A binder for this PARP-type domain-containing protein from Sphingobium faces a mixed chemical problem. The site interleaves aromatic rings with charged side chains, so a partner has to cover nonpolar surface without leaving polar groups buried and unpaired. All structures here are models of target and binder together, and every outcome is predicted from them rather than measured.

Target sequence: MTEFYSEKVVTIRKPRRCDGCGTMMNKGDQALSYSGRFDGDFGSFSLHTDCREAELAWNKMSGNYSWEFLGLGELEADDWPWLLESYPTVAARMNITAERIAEHQAEQKRMQEWHMEQARKRDAERLDRLAARAKEHQP

Starting minibinder, 70 residues: QSKITEEQFEAMKEIMKAVYNELEAAAERGSGSPEDKEKLKRLKEALKALFLRYQFLRRLYKRQERRRRQ

Predicted complex (target, then binder):
């Protein structure tokens, strides 16, 4: 194999950003490190160990096959309540709070109510057209 | 500076699907014979290696996208 890929737990020596939650990892923190070489260039990514655990758990809960795997940074707001309950320290680092969840849910409720109102208006207009045609003598 | 193309990324997904499907079929037929056990071992090792490579390349792809957007 011409490409090299490895995954291991390391101790952070220089502050760097977590590739999961996006916040800083400090010297002494334990992280999961991916290392590899692609097309001659070497690269690495590191996540807090709990961010990696949350990422794996999220993909498992979502039913993702290996080729459907998503990084924790792609977590959508619908899954914020799960993250806050299951991995509260990770959620805190991502600034996922009960307040933000409530704001998101309120926005979803407003959008649902708007859609329901548009559907009712459309149905009312359709019924009005049918009633108008029923009063006409011609086809 | 290495960049993964969309075509390379999609090709890797197809290989992973093919290996996964062969693993499932071999597990279904599994008689416990030495030949079946060795085949399952090789397929599991291949899928694990592909999965690690996929995760690395996906993160590289997402990093490249963020840099383009600012």
């Amino acid at each position: 194999m011409t490409e090299f890929y490895s995954e291991k737990v390391v101790t952070i020596r220089k502050p760097r950003r977590c590739d999961g939650c996006g916040t800083m990892m400090n010297k002494g923190d334990q992280a999961l490190s991916y290392s590899g070489r692609f097309d001659g260039d070497f690269g690495s990514f590191s996540l807090h160990t709990d961010c990696r655990e949350a990422e794996l758990a999220w993909n498992k809960m979502s039913g993702n096959y290996s080729w459907e795997f998503l990084g924790l940074g792609e977590l959508e707001a619908d899954d914020w309540p799960w993250l806050l309950e299951s991995y509260p320290t990770v959620a805190a680092r991502m600034n996922i709070t009960a307040e933000r969840i409530a704001e998101h849910q309120a926005e979803q409720k407003r959008m649902q109510e708007w859609h329901m109102e548009q559907a009712r208006k459309r149905d009312a207009e359709r019924l009005d057209r049918l009633a108008a045609r029923a009063k006409e003598h011609q086809p | 500076q290495s960049k993964i193309t969309e075509e390379q990324f999609e090709a890797m997904k197809e290989i992973m699907k093919a290996v996964y499907n062969e693993l499932e079929a071999a597990a279904e037929r599994g008689s416990g014979s030495p030949e079946d056990k060795e085949k399952l071992k090789r397929l599991k090792e291949a899928l694990k290696a592909l999965f690690l490579r996929y995760q690395f390349l996906r993160r590289l792809y997402k990093r490249q996208e963020r840099r383009r957007r600012q």

The binder, our first lead, meets the target with an N-terminal loop and two helices. Mutations always refer to the binder.

## Trial 1: L60M

L60M leaves predicted affinity about the same. On helix 2, leucine rests against target F38, whereas methionine reaches target F45. Trading one aromatic neighbor for another appears to be an even exchange, and the lead keeps leucine.

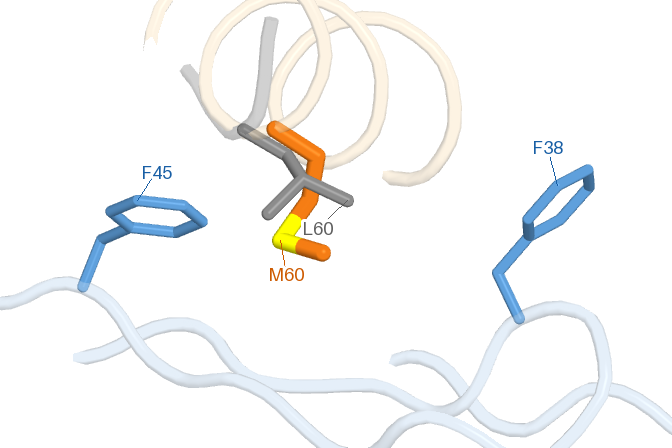
L60M near target F38 and F45, with the old side chain gray, the new one orange and target residues blue. The close-ups each come from a single predicted structure, whose polar contacts are dashed; the text follows the consensus of the predictions, so the two can differ.

## Trial 2: S2N, F51N, F56Q

With S2N, F51N and F56Q, predicted affinity falls sharply. In the current lead, S2 hydrogen-bonds to the target's F38 backbone, F51 covers target S66 and F69, and F56 lies against target Y5, G36, G43 and F45. The variant cannot be placed reliably. Replacing rings with amides plausibly costs nonpolar packing, though no mutation is isolated.

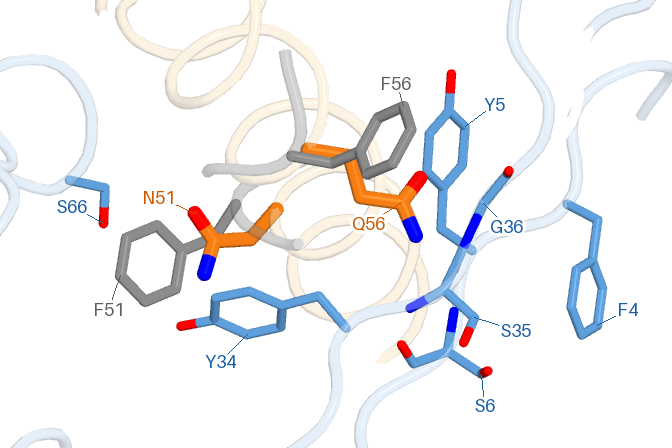
F56Q and F51N, overlaid on the earlier pose, near target Y5, G36 and S66.

## Trial 3: K17L

The calculation disfavors K17L. The helix 1 lysine lies against target W67, while the variant's placement is uncertain. Lysine's long, positively tipped chain may suit the indole ring better than a purely nonpolar group does.

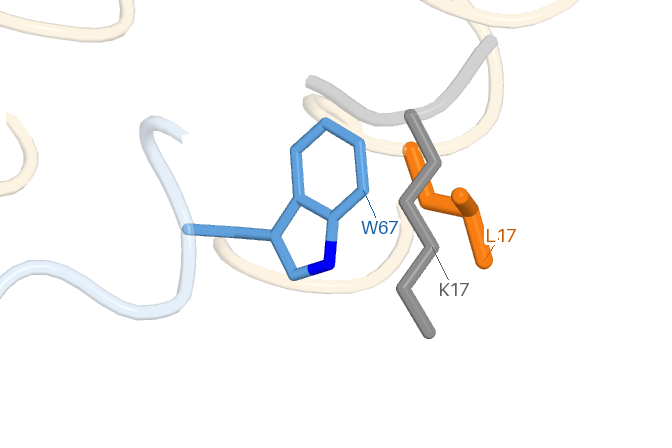
K17L beside target W67.

## Trial 4: Q55M, F56S, K62R

Q55M, F56S and K62R are strongly disfavored. Binder Q55 hydrogen-bonds to target Y34 and R52, and binder K62 forms a salt bridge with target E74. No dependable new complex emerges. Arginine keeps the charge, so losing the amide or the F56 ring is the likelier cause.

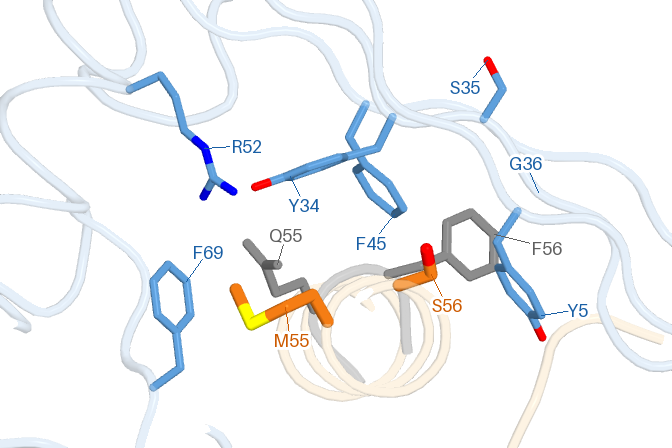
F56S and Q55M, overlaid on the earlier pose, near target Y5, Y34 and R52.

## Trial 5: K3Y, F56L, R59H

Combining K3Y, F56L and R59H makes predicted affinity fall steeply. Binder K3 only grazes target F38, but R59 contacts target Y34, F45 and L47 and pairs with target E55. The variant's binding mode is unresolved; smaller side chains at 56 and 59 may leave this surface poorly filled.

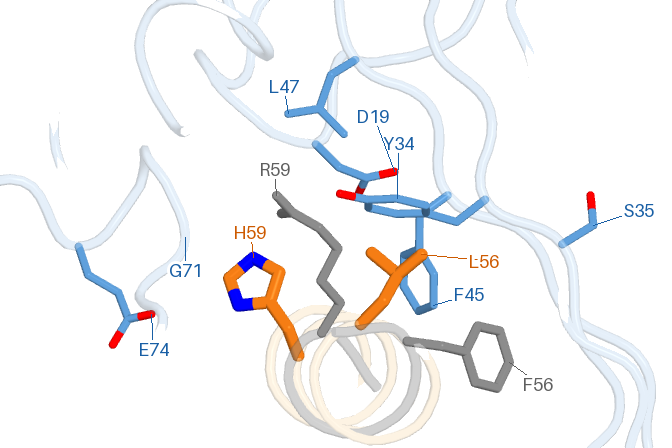
F56L and R59H, overlaid on the earlier pose, near target Y34, F45 and L47.

## Trial 6: R53L, R59P, K62F

After R53L, R59P and K62F, predicted affinity falls. In the current lead, R53 touches target Y5, while R59 and K62 pair with target E55 and E74. The new contacts are uncertain, but neither salt bridge can survive, and proline may distort helix 2.

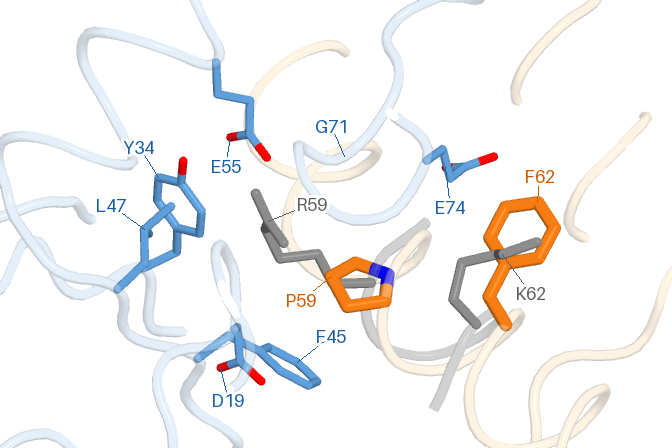
R59P and K62F near target F45, E55 and E74.

## Trial 7: S2A, R53E, F56K

S2A, R53E and F56K are heavily disfavored. They remove the serine hydroxyl near target F38 and D41, reverse a charge beside target Y5, and put a charge where binder F56 covers the target's strands. Burying lysine could be costly, although the model offers no trustworthy arrangement to check.

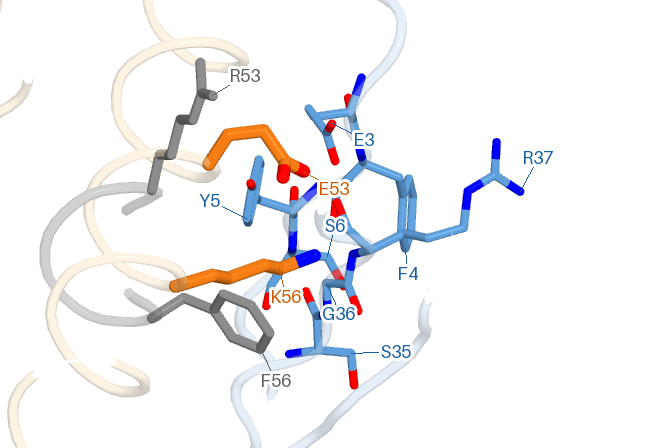
F56K and R53E, overlaid on the earlier pose, near target E3, Y5 and G36.

## Trial 8: Q1N, Y20F, Y54M

Q1N, Y20F and Y54M bring a large fall in predicted affinity. Binder Q1 hardly meets the target, whereas Y20 touches target Y65 and W67. Binder Y54 lies against target W67 and F69 and hydrogen-bonds to the W67 backbone. With no settled placement for the variant, the tyrosine replacements are only the likelier suspects.

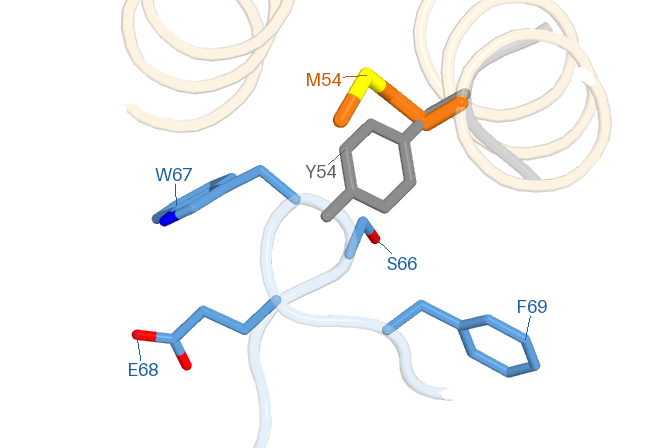
Y54M near target W67 and F69.

## Trial 9: K13L

K13L is disfavored by the calculation. Both side chains touch target W67, and binder R53 and Y54 even gain polar contacts, so the contacts do not explain the result. The starting design remains the current lead.

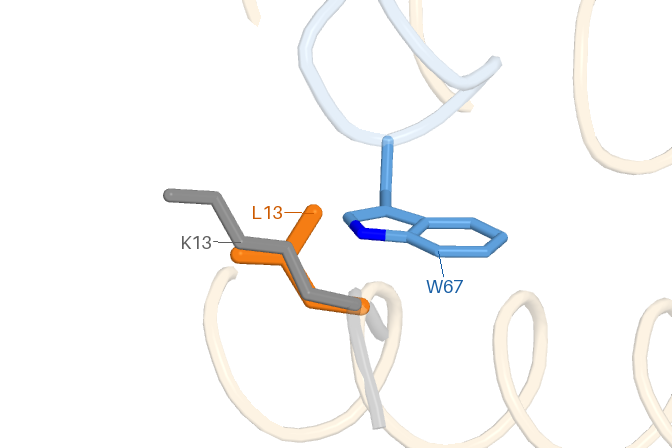
K13L beside target W67.

## Trial 10: R59Y

With R59Y, predicted affinity rises. Arginine pairs with target E55 and hydrogen-bonds to the target's D19 backbone, but sits near positively charged target R52. Tyrosine keeps the packing against target Y34, F45 and L47, touches D19 and hydrogen-bonds to E55. It probably relieves repulsion while still giving the carboxylate a partner.

Elsewhere, binder R53 gains a salt bridge to target E3, and binder R58 loses its hydrogen bond to the target's F69 backbone. This variant becomes the current lead.

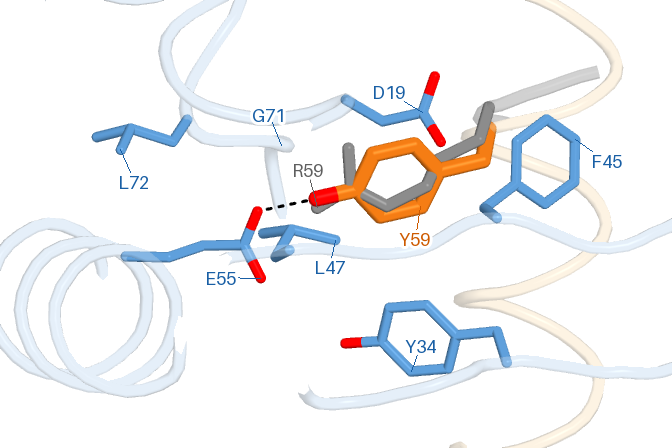
R59Y among target D19, Y34, F45, L47 and E55.

## Trial 11: R53K, Y54F, R63T

R53K, Y54F and R63T leave predicted affinity essentially level and are not adopted. Lysine preserves the contacts with target E3 and Y5. Phenylalanine still touches target W67 but loses the backbone hydrogen bond and the contact with target F69. Threonine gives up bonds to target D19 and S44. These losses seem tolerable, or are offset, perhaps by binder L52 newly reaching target Y34.

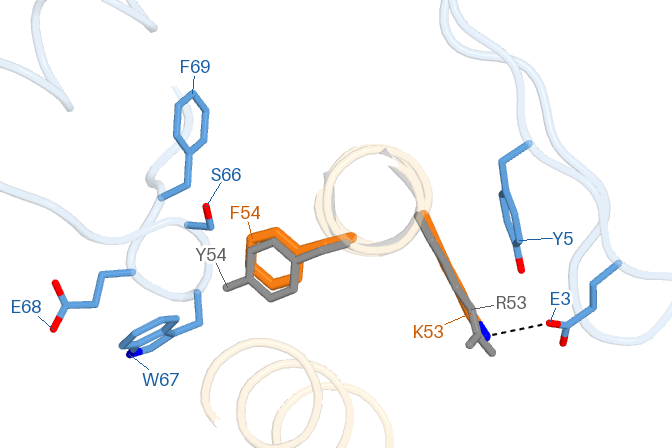
Y54F and R53K near target E3, Y5, W67 and F69.

## Trial 12: K17F, R53N, Y54F

K17F, R53N and Y54F are strongly disfavored. The modeled complex is too uncertain to read. Since Y54F is tolerated in trial 11, suspicion falls on replacing the lysine against target W67, or the positive charge paired with target E3.

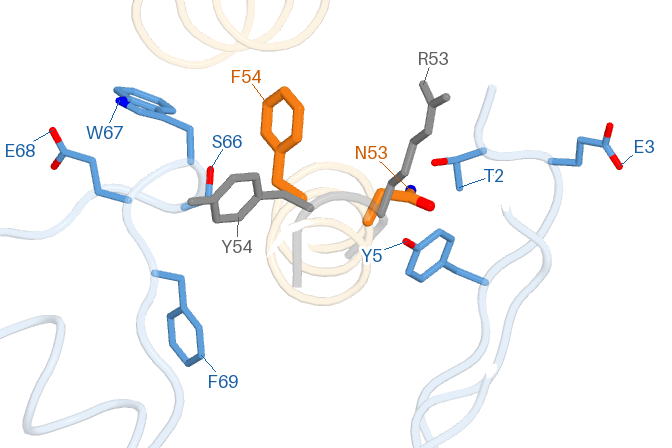
Y54F and R53N near target E3, Y5 and W67.

## Trial 13: I4V, Y20H, R58Y

I4V, Y20H and R58Y are favored by the calculation. Valine loses steady contact with target F38, while histidine keeps tyrosine's neighbors, target Y65 and W67. Position 58 trades a salt bridge with target E74 for packing along target F69, L70 and G71, plus a hydrogen bond to the G71 backbone. A ring fitted to this loop may outweigh the charge pair, but its contribution is not isolated. All three mutations enter the current lead.

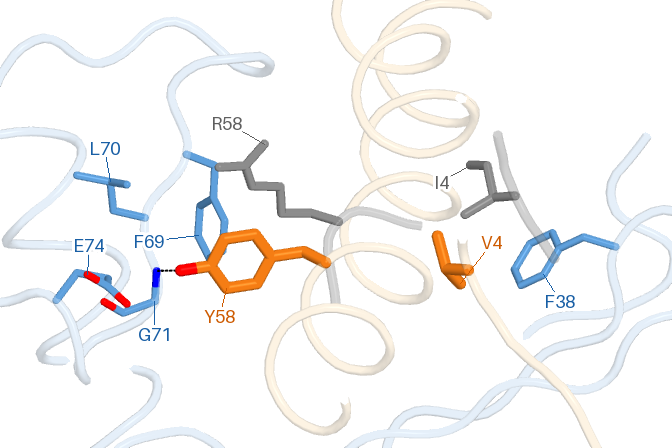
R58Y and I4V near target F38, F69, G71 and E74.

## Trial 14: F9L, L52M, R63Q

Adding F9L, L52M and R63Q makes predicted affinity rise. Position 9 has no steady target contact before or after. Methionine keeps leucine's contact with target Y5 and extends to Y34. Glutamine replaces the salt bridge to target D19 with a hydrogen bond and retains the bond to the target's S44 backbone. The binder's loop also regains contacts with target F38 and D41. Any of these could contribute, and all three mutations are carried forward.

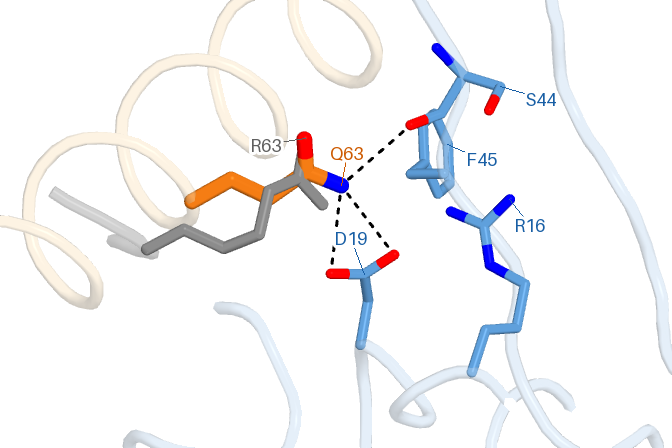
R63Q near target R16, D19 and S44.

## Trial 15: F56E

Predicted affinity falls sharply with F56E. Phenylalanine spans target Y5, S35, G36, R37, G43 and F45; glutamate touches only target Y34. Glycines leave room for a flat ring to lie close to the strands, where a carboxylate probably packs poorly and pays to shed water. This lone mutation supports the inference that losing F56 also hurts in trials 2, 4, 5 and 7. The lead keeps phenylalanine.

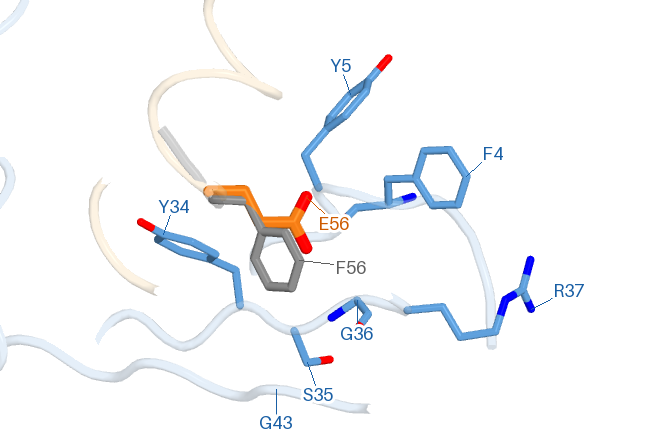
F56E near target Y5, Y34, G36 and G43.

## Trial 16: S2A, Q8D, Q63R

S2A, Q8D and Q63R are disfavored, so the current lead stands. Alanine loses serine's hydrogen bonding to target D41, and aspartate only brushes target F38, which binder Q8 contacts. Arginine restores the salt bridge to target D19, but any benefit is apparently outweighed, perhaps by the looser N-terminal contacts.

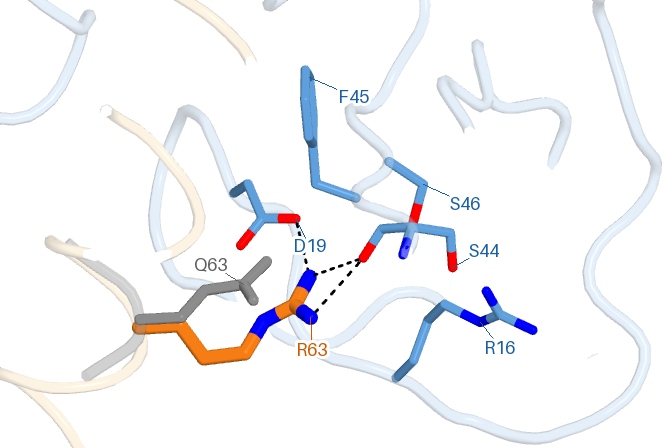
Q63R near target D19, S44 and F45.

## What the target wants

The best design comes from trial 14 and carries I4V, F9L, Y20H, L52M, R58Y, R59Y and R63Q. Its predicted affinity is far above the start's, and its interface is modeled with confidence.

Final sequence: QSKVTEEQLEAMKEIMKAVHNELEAAAERGSGSPEDKEKLKRLKEALKALFMRYQFLYYLYKQQERRRRQ

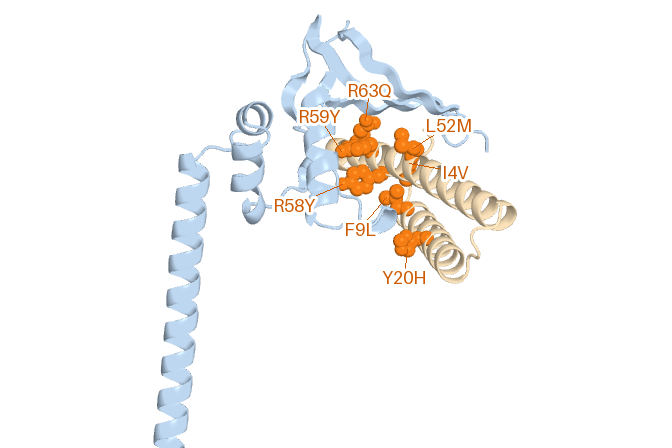
The final complex, with the target pale blue, the binder pale orange and side chains that differ from the start as orange spheres.

The predictions favor an aromatic face on binder helix 2. The clearest evidence supports phenylalanine at 56, over target G36 and G43, and tyrosine at 59, which packs against target F45 and hydrogen-bonds to E55. Tyrosine at 58, methionine at 52 and glutamine at 63 are favored within groups of mutations. Around them, the calculation prefers lysine to leucine at 13 and 17, beside target W67. Less directly, it supports keeping binder S2, F51 and Q55, a positive residue at 53 and a ring at 54.

The predictions argue against smaller, polar or charged replacements for binder F56, and against assuming that extra hydrophobicity or another salt bridge must help. Where this target mixes rings and charges, they tend to favor neutral side chains that can both pack and hydrogen-bond.